# A nanobody against a DUF4347 protein

A tryptophan on a strand of the target lies amid this binding site, with proline-rich loops and a helix around it. The target is a DUF4347 domain-containing protein from Microbacteriaceae, possibly a single domain of it. Every structure and binding effect described here is computed, not measured.

Target sequence: MSIKPVMRELRQAVLDGMRHTDLKLSQLTTNLDNHLDSIVRAVRDVDTFDADSVSDATARGWLGDIIARRGRRTDAGWHFLPKRDRDAAAHVPEYPGEYVLDLHGSPQQVQGGDGTMMDASTFADVVRRRTDWDGQTPIRLFSCDTGADPNGFAQQLSNDLGVDVTAPTTPVWSQPNGAPFVTDLDPVTGAPVWPPSGTWVHFSPQNGGRP

Starting nanobody, numbered sequentially rather than by an antibody scheme: QVQLQESGGGLVAAGGSLRLSCAASGNILIGYVVGWYRQAPGKERELVASINFLDNTDYADSVKGRFTISRDNAKNTVYLAMASLKPEDTAVYYCAAQRLTPYSFGYLTEDNIDYWGQGTQVTVSS

A model of the two together, with the target as the first chain:
Amino acid sequence: MSIKPVMRELRQAVLDGMRHTDLKLSQLTTNLDNHLDSIVRAVRDVDTFDADSVSDATARGWLGDIIARRGRRTDAGWHFLPKRDRDAAAHVPEYPGEYVLDLHGSPQQVQGGDGTMMDASTFADVVRRRTDWDGQTPIRLFSCDTGADPNGFAQQLSNDLGVDVTAPTTPVWSQPNGAPFVTDLDPVTGAPVWPPSGTWVHFSPQNGGRP
Amino acid sequence: QVQLQESGGGLVAAGGSLRLSCAASGNILIGYVVGWYRQAPGKERELVASINFLDNTDYADSVKGRFTISRDNAKNTVYLAMASLKPEDTAVYYCAAQRLTPYSFGYLTEDNIDYWGQGTQVTVSS
């Protein structure tokens, strides 16, 4: 697949944003995102695209940010991690029968690869529109603390997507030659609390479960 | 602040053995992934081995089976035992430590290293 058409559309989105001289910076960013939403849908194999291979430095920077915001396909599902965390994302384990969503989390919100905080309804829209999730496979949230509140993020996501969601009550920790585990982080040392203090909690869709 | 001091480098004949030590001035073995990088002349620095708080280890393919990383909590020290050394192992070896996060547990990433040692030269003669 040639990336020249994708680069031309990206350039046009930048030029369109610049023509709106009265626009605030946030509006310019939104215009570019909408154009690139169309580009990403036209180029279905974005998950193999390496922004660092692009020769135009400005386009490389913008594509890197967009990829971070949109995330990438993994063997286990999809991740929305910034570049600094992508090595760990590449080693997220497969869970048979589950679609793994890997991103930074909290009891009430998740964080996209560009740092954007999202509640469950916003993230549900992202999952449906921007990943290859089939709409039916149960979800495993590889996302710290998203199961900590029984009426928090994971329950709300389960309600919004209409599927079972499994999520950790604590940070989730992964390692190259071992199974992931769930435990609190010692705030003084930064180390995982040992023995493990967390659990994976299973959430099912509820009738009228939205806060 | 943590300071890392490597020792144990030197000249050794091919097929020989060396043990590198990385002594830390602060408590590095609980809150960090610790590992060894090496850089040969004219080449990029590469990860050789890493060890985390739970003794989970990882090795570069080029050293697997020949090198062993270990730690001694009482001495706050990480070791790299190198056996069956080859001329291709000639490099400056750097101790490195990266603060643990859930997403970096056991995964050293060069851009995220918090502390580097000054390096120790290992030379393997043919």

## First contacts in the three CDR loops

Binder Gly31, in CDR1, grazes target Thr189 and Ala191. What does Gly31Tyr do?

Result: The predicted effect is neutral, and the starting design stays. The tyrosine rests against Thr189, while binder Asp111 gains a salt bridge to target Arg86. These added contacts bring no evident benefit.

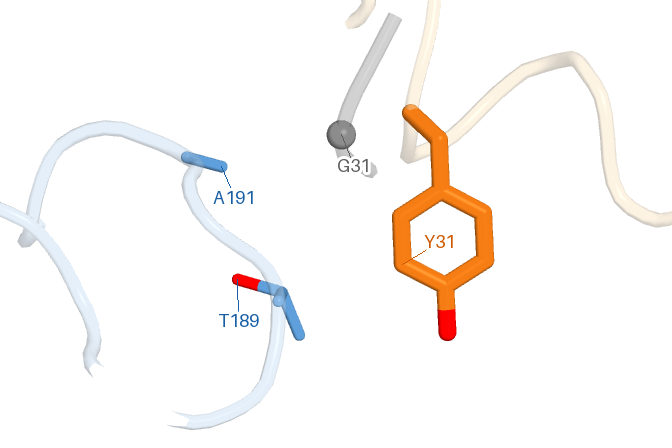
Gly31Tyr beside target Thr189 and Ala191, with the old side chain gray, the new one orange and target residues blue. Only one of the repeated predictions is pictured each time, with dashes for its possible hydrogen bonds; the description keeps to bonds found in a majority of the models.

In CDR3, binder Tyr103 contacts target Leu81, Asp85 and His104 and hydrogen-bonds to the Leu103 backbone. Binder Tyr107 lies against target Ala88, His91 and Ser174 through Pro176, bonding to the Gln175 backbone. How does Tyr103Trp with Tyr107Trp fare?

Result: Predicted binding is about the same, and neither replacement is kept. Trp103 only brushes Asp85, while Trp107 retains His91 and Pro176. The contacts do not explain why losing those hydrogen bonds costs so little.

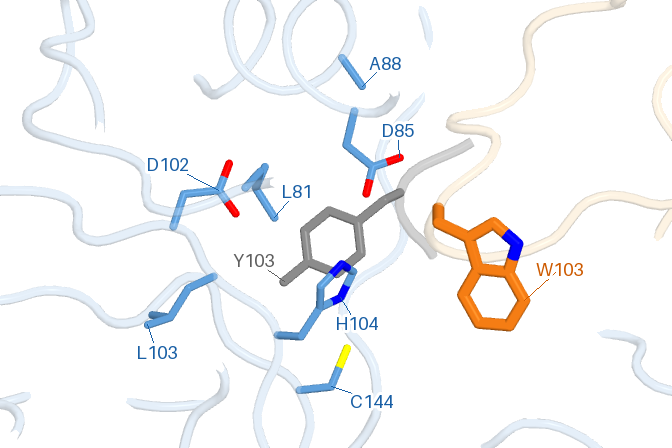
Tyr103Trp with target Leu81, Asp85, Leu103 and His104.

Binder Asn56, in CDR2, hydrogen-bonds to target Gln175 and the backbone of Asn177. What follows from Asn56Tyr?

Result: This is a predicted loss, so asparagine stays. The tyrosine skims Gln175 without either bond, and binder Asp58 loses target Pro176. A short amide probably fits these polar partners better than a long aromatic side chain.

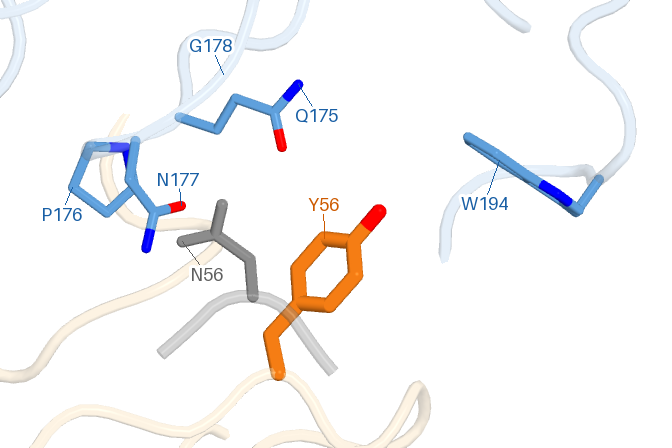
Asn56Tyr near target Gln175, Pro176 and Asn177.

## CDR3 along the target's strand and helix

Tyr103Gly removes the binder ring that meets target Leu81, Asp85 and His104. What is the effect?

Result: Little change is predicted, and the mutant is set aside. Glycine makes only faint contact with target His104, Cys144 and Val172. In this pose, the ring apparently contributes little.

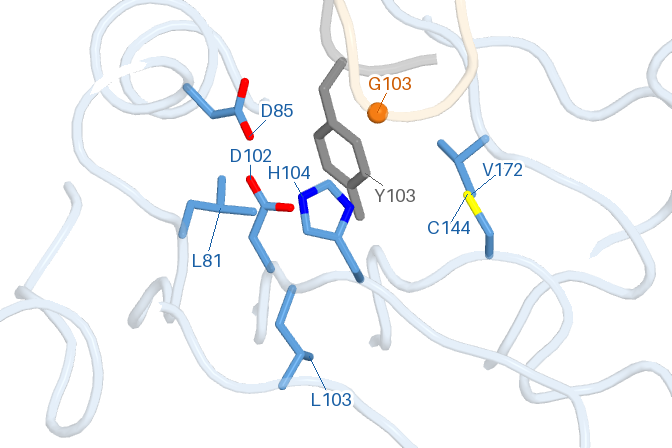
Tyr103Gly with target His104, Cys144 and Val172.

Binder Phe53 sits against target Pro192 and Trp194, and binder Phe105 against Trp173, Phe181 and Pro192. What happens with Phe53Val and Phe105Gln together?

Result: The predicted effect is negative, and both are dropped. The nanobody cannot be placed reliably on the target. Shrinking one ring to a valine and making the other polar plausibly leaves this hydrophobic patch poorly covered, though their shares cannot be separated.

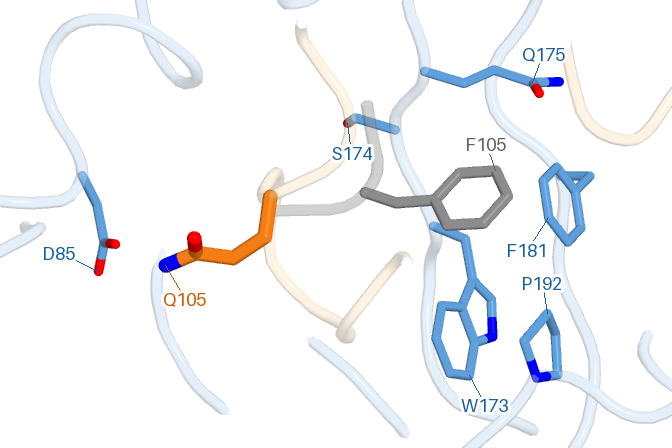
Phe105Gln with target Trp173, Phe181 and Pro192.

Binder Pro102 nestles among target Pro171, Trp173 and Leu185. How does Pro102Glu compare?

Result: Proline stays, as the mutant shows a predicted loss. Glutamate keeps Pro171 and Trp173 but loses Leu185. A charge probably suits these nonpolar neighbors poorly, and the loop may also miss proline's rigidity.

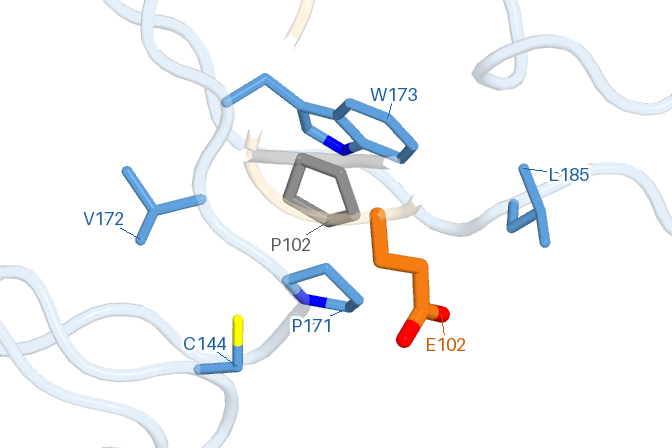
Pro102Glu with target Pro171, Trp173 and Leu185.

Pro102Trp alters that same proline, and Tyr107His alters the binder ring between the target's helix and Gln175. What do they do together?

Result: They give a predicted loss and are not kept. No dependable pose emerges, so contacts offer no explanation. Tryptophan may be too bulky here, but either replacement could be responsible.

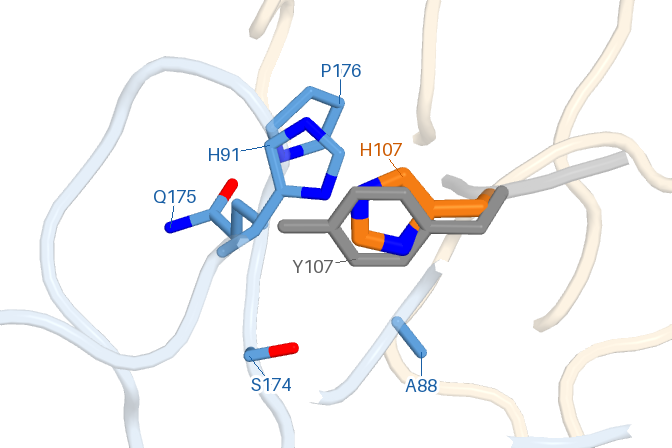
Tyr107His with target Ala88, His91, Gln175 and Pro176.

Tyr103Ser puts a small polar group where the binder's ring meets target Leu81, Asp85 and His104. What follows?

Result: The predicted effect is negligible, and tyrosine remains. Serine lightly touches target Asp85, Ala88 and His104, and binder Arg99 gains a hydrogen bond to the target's Thr189 backbone. Like the tryptophan and glycine mutants, this suggests that position 103 is undemanding in the starting design.

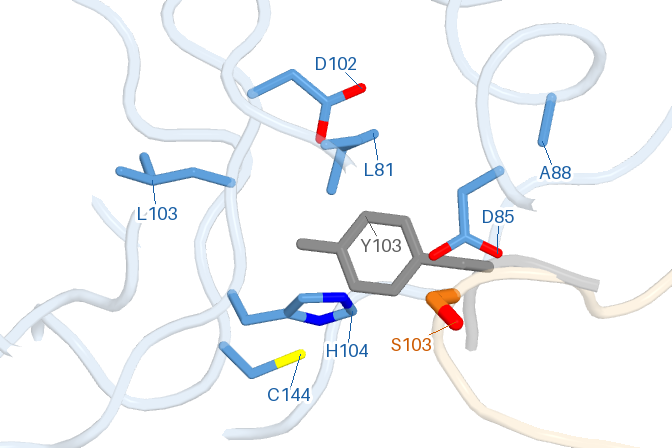
Tyr103Ser with target Asp85, Ala88 and His104.

Binder Gly106 just reaches target Pro176. What does Gly106Ile change?

Result: There is no clear predicted gain or loss, so glycine stays. Isoleucine also merely grazes Pro176, while contacts elsewhere come and go. The added bulk seems to find no pocket to fill.

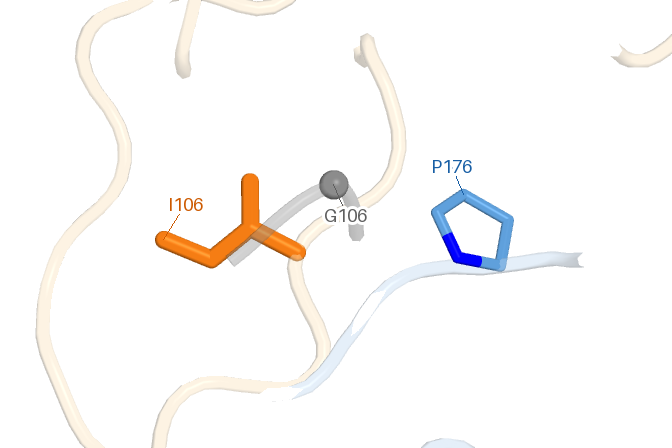
Gly106Ile beside target Pro176.

Neither binder Ile28, in CDR1, nor Ser104, in CDR3, touches the target consistently. How does Ile28Thr with Ser104Phe fare?

Result: The predicted effect is positive, and this mutant becomes the best design so far. Thr28 still lacks steady contact, while Phe104 settles against target Asp85, Ala88 and His104. Binder Tyr103 gives up Asp85 and His104 and forms backbone hydrogen bonds with target Val172 and Ser174, and the backbone of binder Phe105 also bonds to Ser174. CDR3 appears to pair with the target's strand, which could explain the gain, although neither replacement is tested alone.

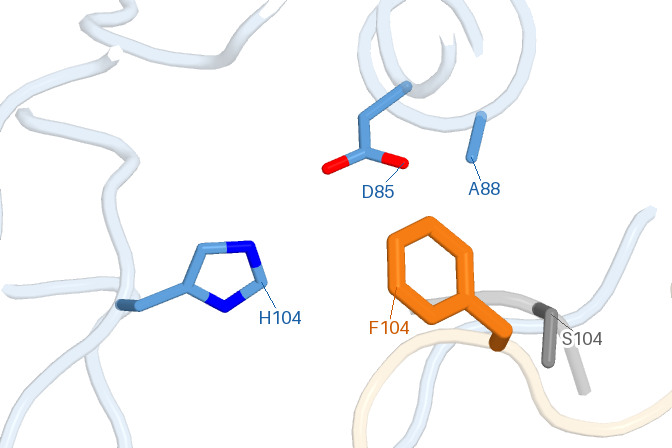
Ser104Phe with target Asp85, Ala88 and His104.

## The surface around target Trp173

Binder Leu100 rests on target Ala191. What is the effect of Leu100Tyr?

Result: A predicted gain makes this the best design so far, with Thr28 and Phe104 retained. Tyr100 keeps Ala191 and also reaches target Trp173 and Pro192. Its longer, flat side chain probably covers nonpolar surface that leucine cannot reach.

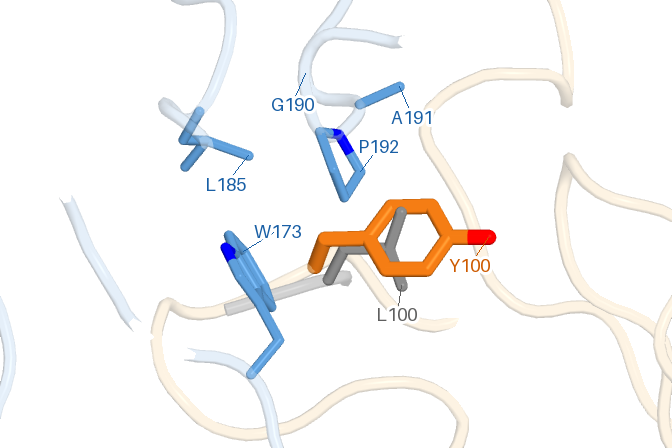
Leu100Tyr with target Trp173, Ala191 and Pro192.

Binder Phe105 now contacts target Trp173, Gln175, Phe181 and Pro192, alongside its backbone bond to Ser174. What does Phe105Tyr do?

Result: The effect is predicted to be negative, so phenylalanine stays. Tyrosine loses both Pro192 and the Ser174 bond. The hydroxyl likely fits this largely hydrophobic spot poorly, which agrees with the loss in the mutant carrying glutamine here.

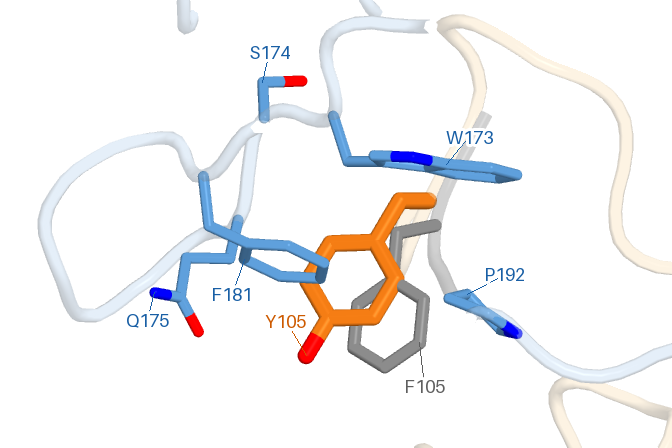
Phe105Tyr with target Trp173, Ser174, Phe181 and Pro192.

## The pocket by target Asp102 and the site's flanks

Binder Pro102 touches target Pro171 and Leu185. Binder Tyr103 now sits among target Leu81, Ala88, Asp102, His104, Phe142 and Ser174, hydrogen-bonding to Asp102 as well as the strand. How does Pro102Ile with Tyr103Val compare?

Result: The predicted loss is large, and both are discarded. Ile102 keeps only Pro171, Val103 makes slight contact with target Asp85 and His104, and the backbone pairing with the strand disappears. The loop seems to lose its seating, though this mutant cannot show which replacement is responsible.

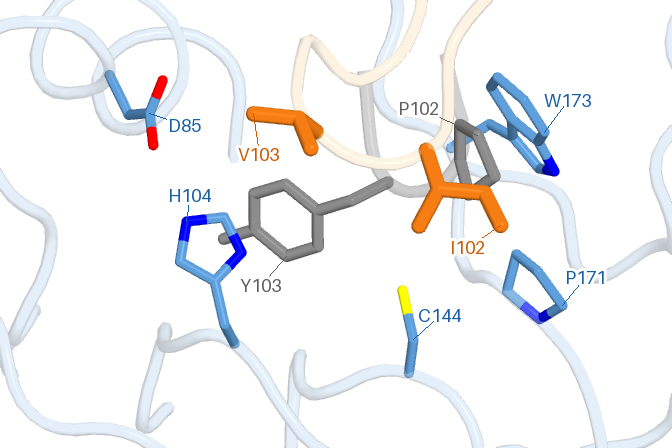
Tyr103Val and Pro102Ile, with the old binder overlaid on the new pose, near target Asp85, His104, Pro171 and Trp173.

What does Tyr103Val do alone, replacing the binder ring that reaches target Asp102 and Phe142?

Result: It too brings a large predicted loss, and tyrosine stays. Valine preserves the backbone bonds to target Val172 and Ser174 but loses the pocket contacts and the Asp102 bond, so the side chain itself appears to matter. The earlier tolerance at this position probably reflects the starting pose, in which tyrosine does not yet engage Asp102 or Phe142.

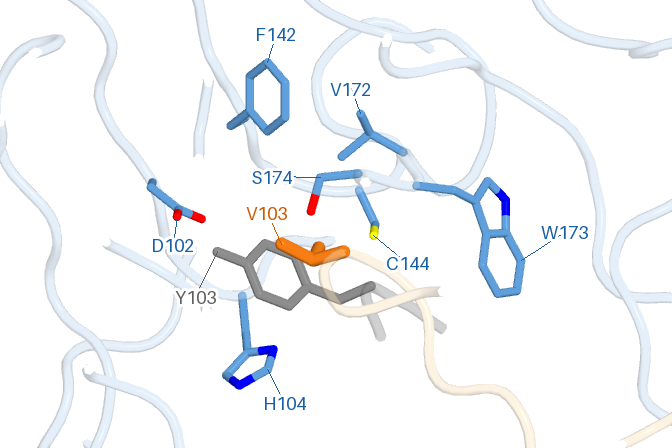
Tyr103Val with target Asp102, Phe142, Val172 and Ser174.

Binder Leu54 leans on target Trp194. Binder Tyr107 contacts target Asp87, Ala88 and Ser174 through Pro176, hydrogen-bonding to His91, Ser174 and the Gln175 backbone. What comes of Leu54Ile with Tyr107Phe?

Result: Predicted binding is essentially unchanged, and the best design so far stands. Ile54 still meets Trp194, and Phe107 keeps the same neighbors without the hydrogen bonds. The ring at 107 may therefore matter more than its hydroxyl.

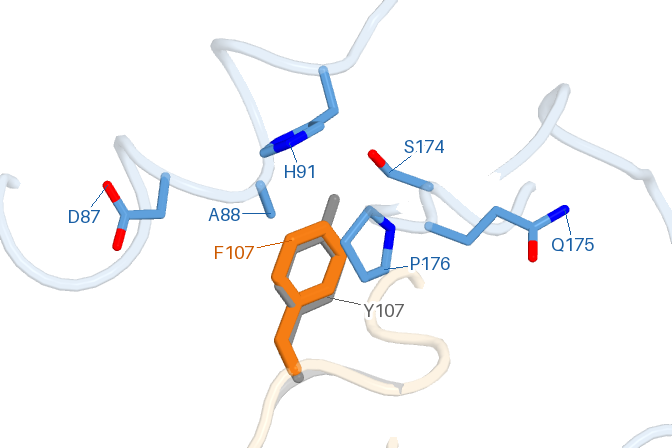
Tyr107Phe with target Asp87, His91, Ser174 and Gln175.

## The whole interface

The overall best design carries Ile28Thr, Leu100Tyr and Ser104Phe. It shows a large predicted gain over the start, and its interface is modelled with moderate confidence.

Final sequence: QVQLQESGGGLVAAGGSLRLSCAASGNTLIGYVVGWYRQAPGKERELVASINFLDNTDYADSVKGRFTISRDNAKNTVYLAMASLKPEDTAVYYCAAQRYTPYFFGYLTEDNIDYWGQGTQVTVSS

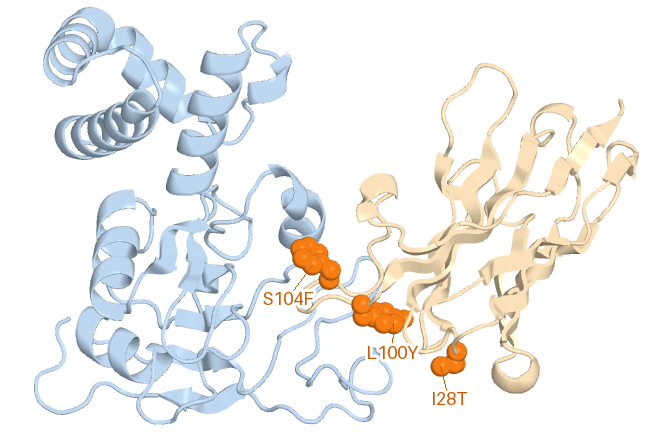
The final complex, with the target pale blue, the binder pale orange and side chains that differ from the start as orange spheres.

The predictions favor an aromatic-rich CDR3 whose backbone pairs with target Val172 and Ser174. In that arrangement, binder Tyr100 and Phe105 cover target Trp173 and Pro192, binder Tyr103 fills the pocket by target Asp102, and binder Phe104 lies against the helix. Proline suits binder position 102, asparagine suits 56, and either tyrosine or phenylalanine appears to serve at 107. Binder Phe53 and an aliphatic residue at 54 cover target Trp194.

The predictions disfavor glutamate at binder position 102, added polarity at 105, a bulky ring at 56 and, once the loop is paired with the strand, a small residue such as valine at 103. Extra bulk at 31 or 106 brings no predicted benefit.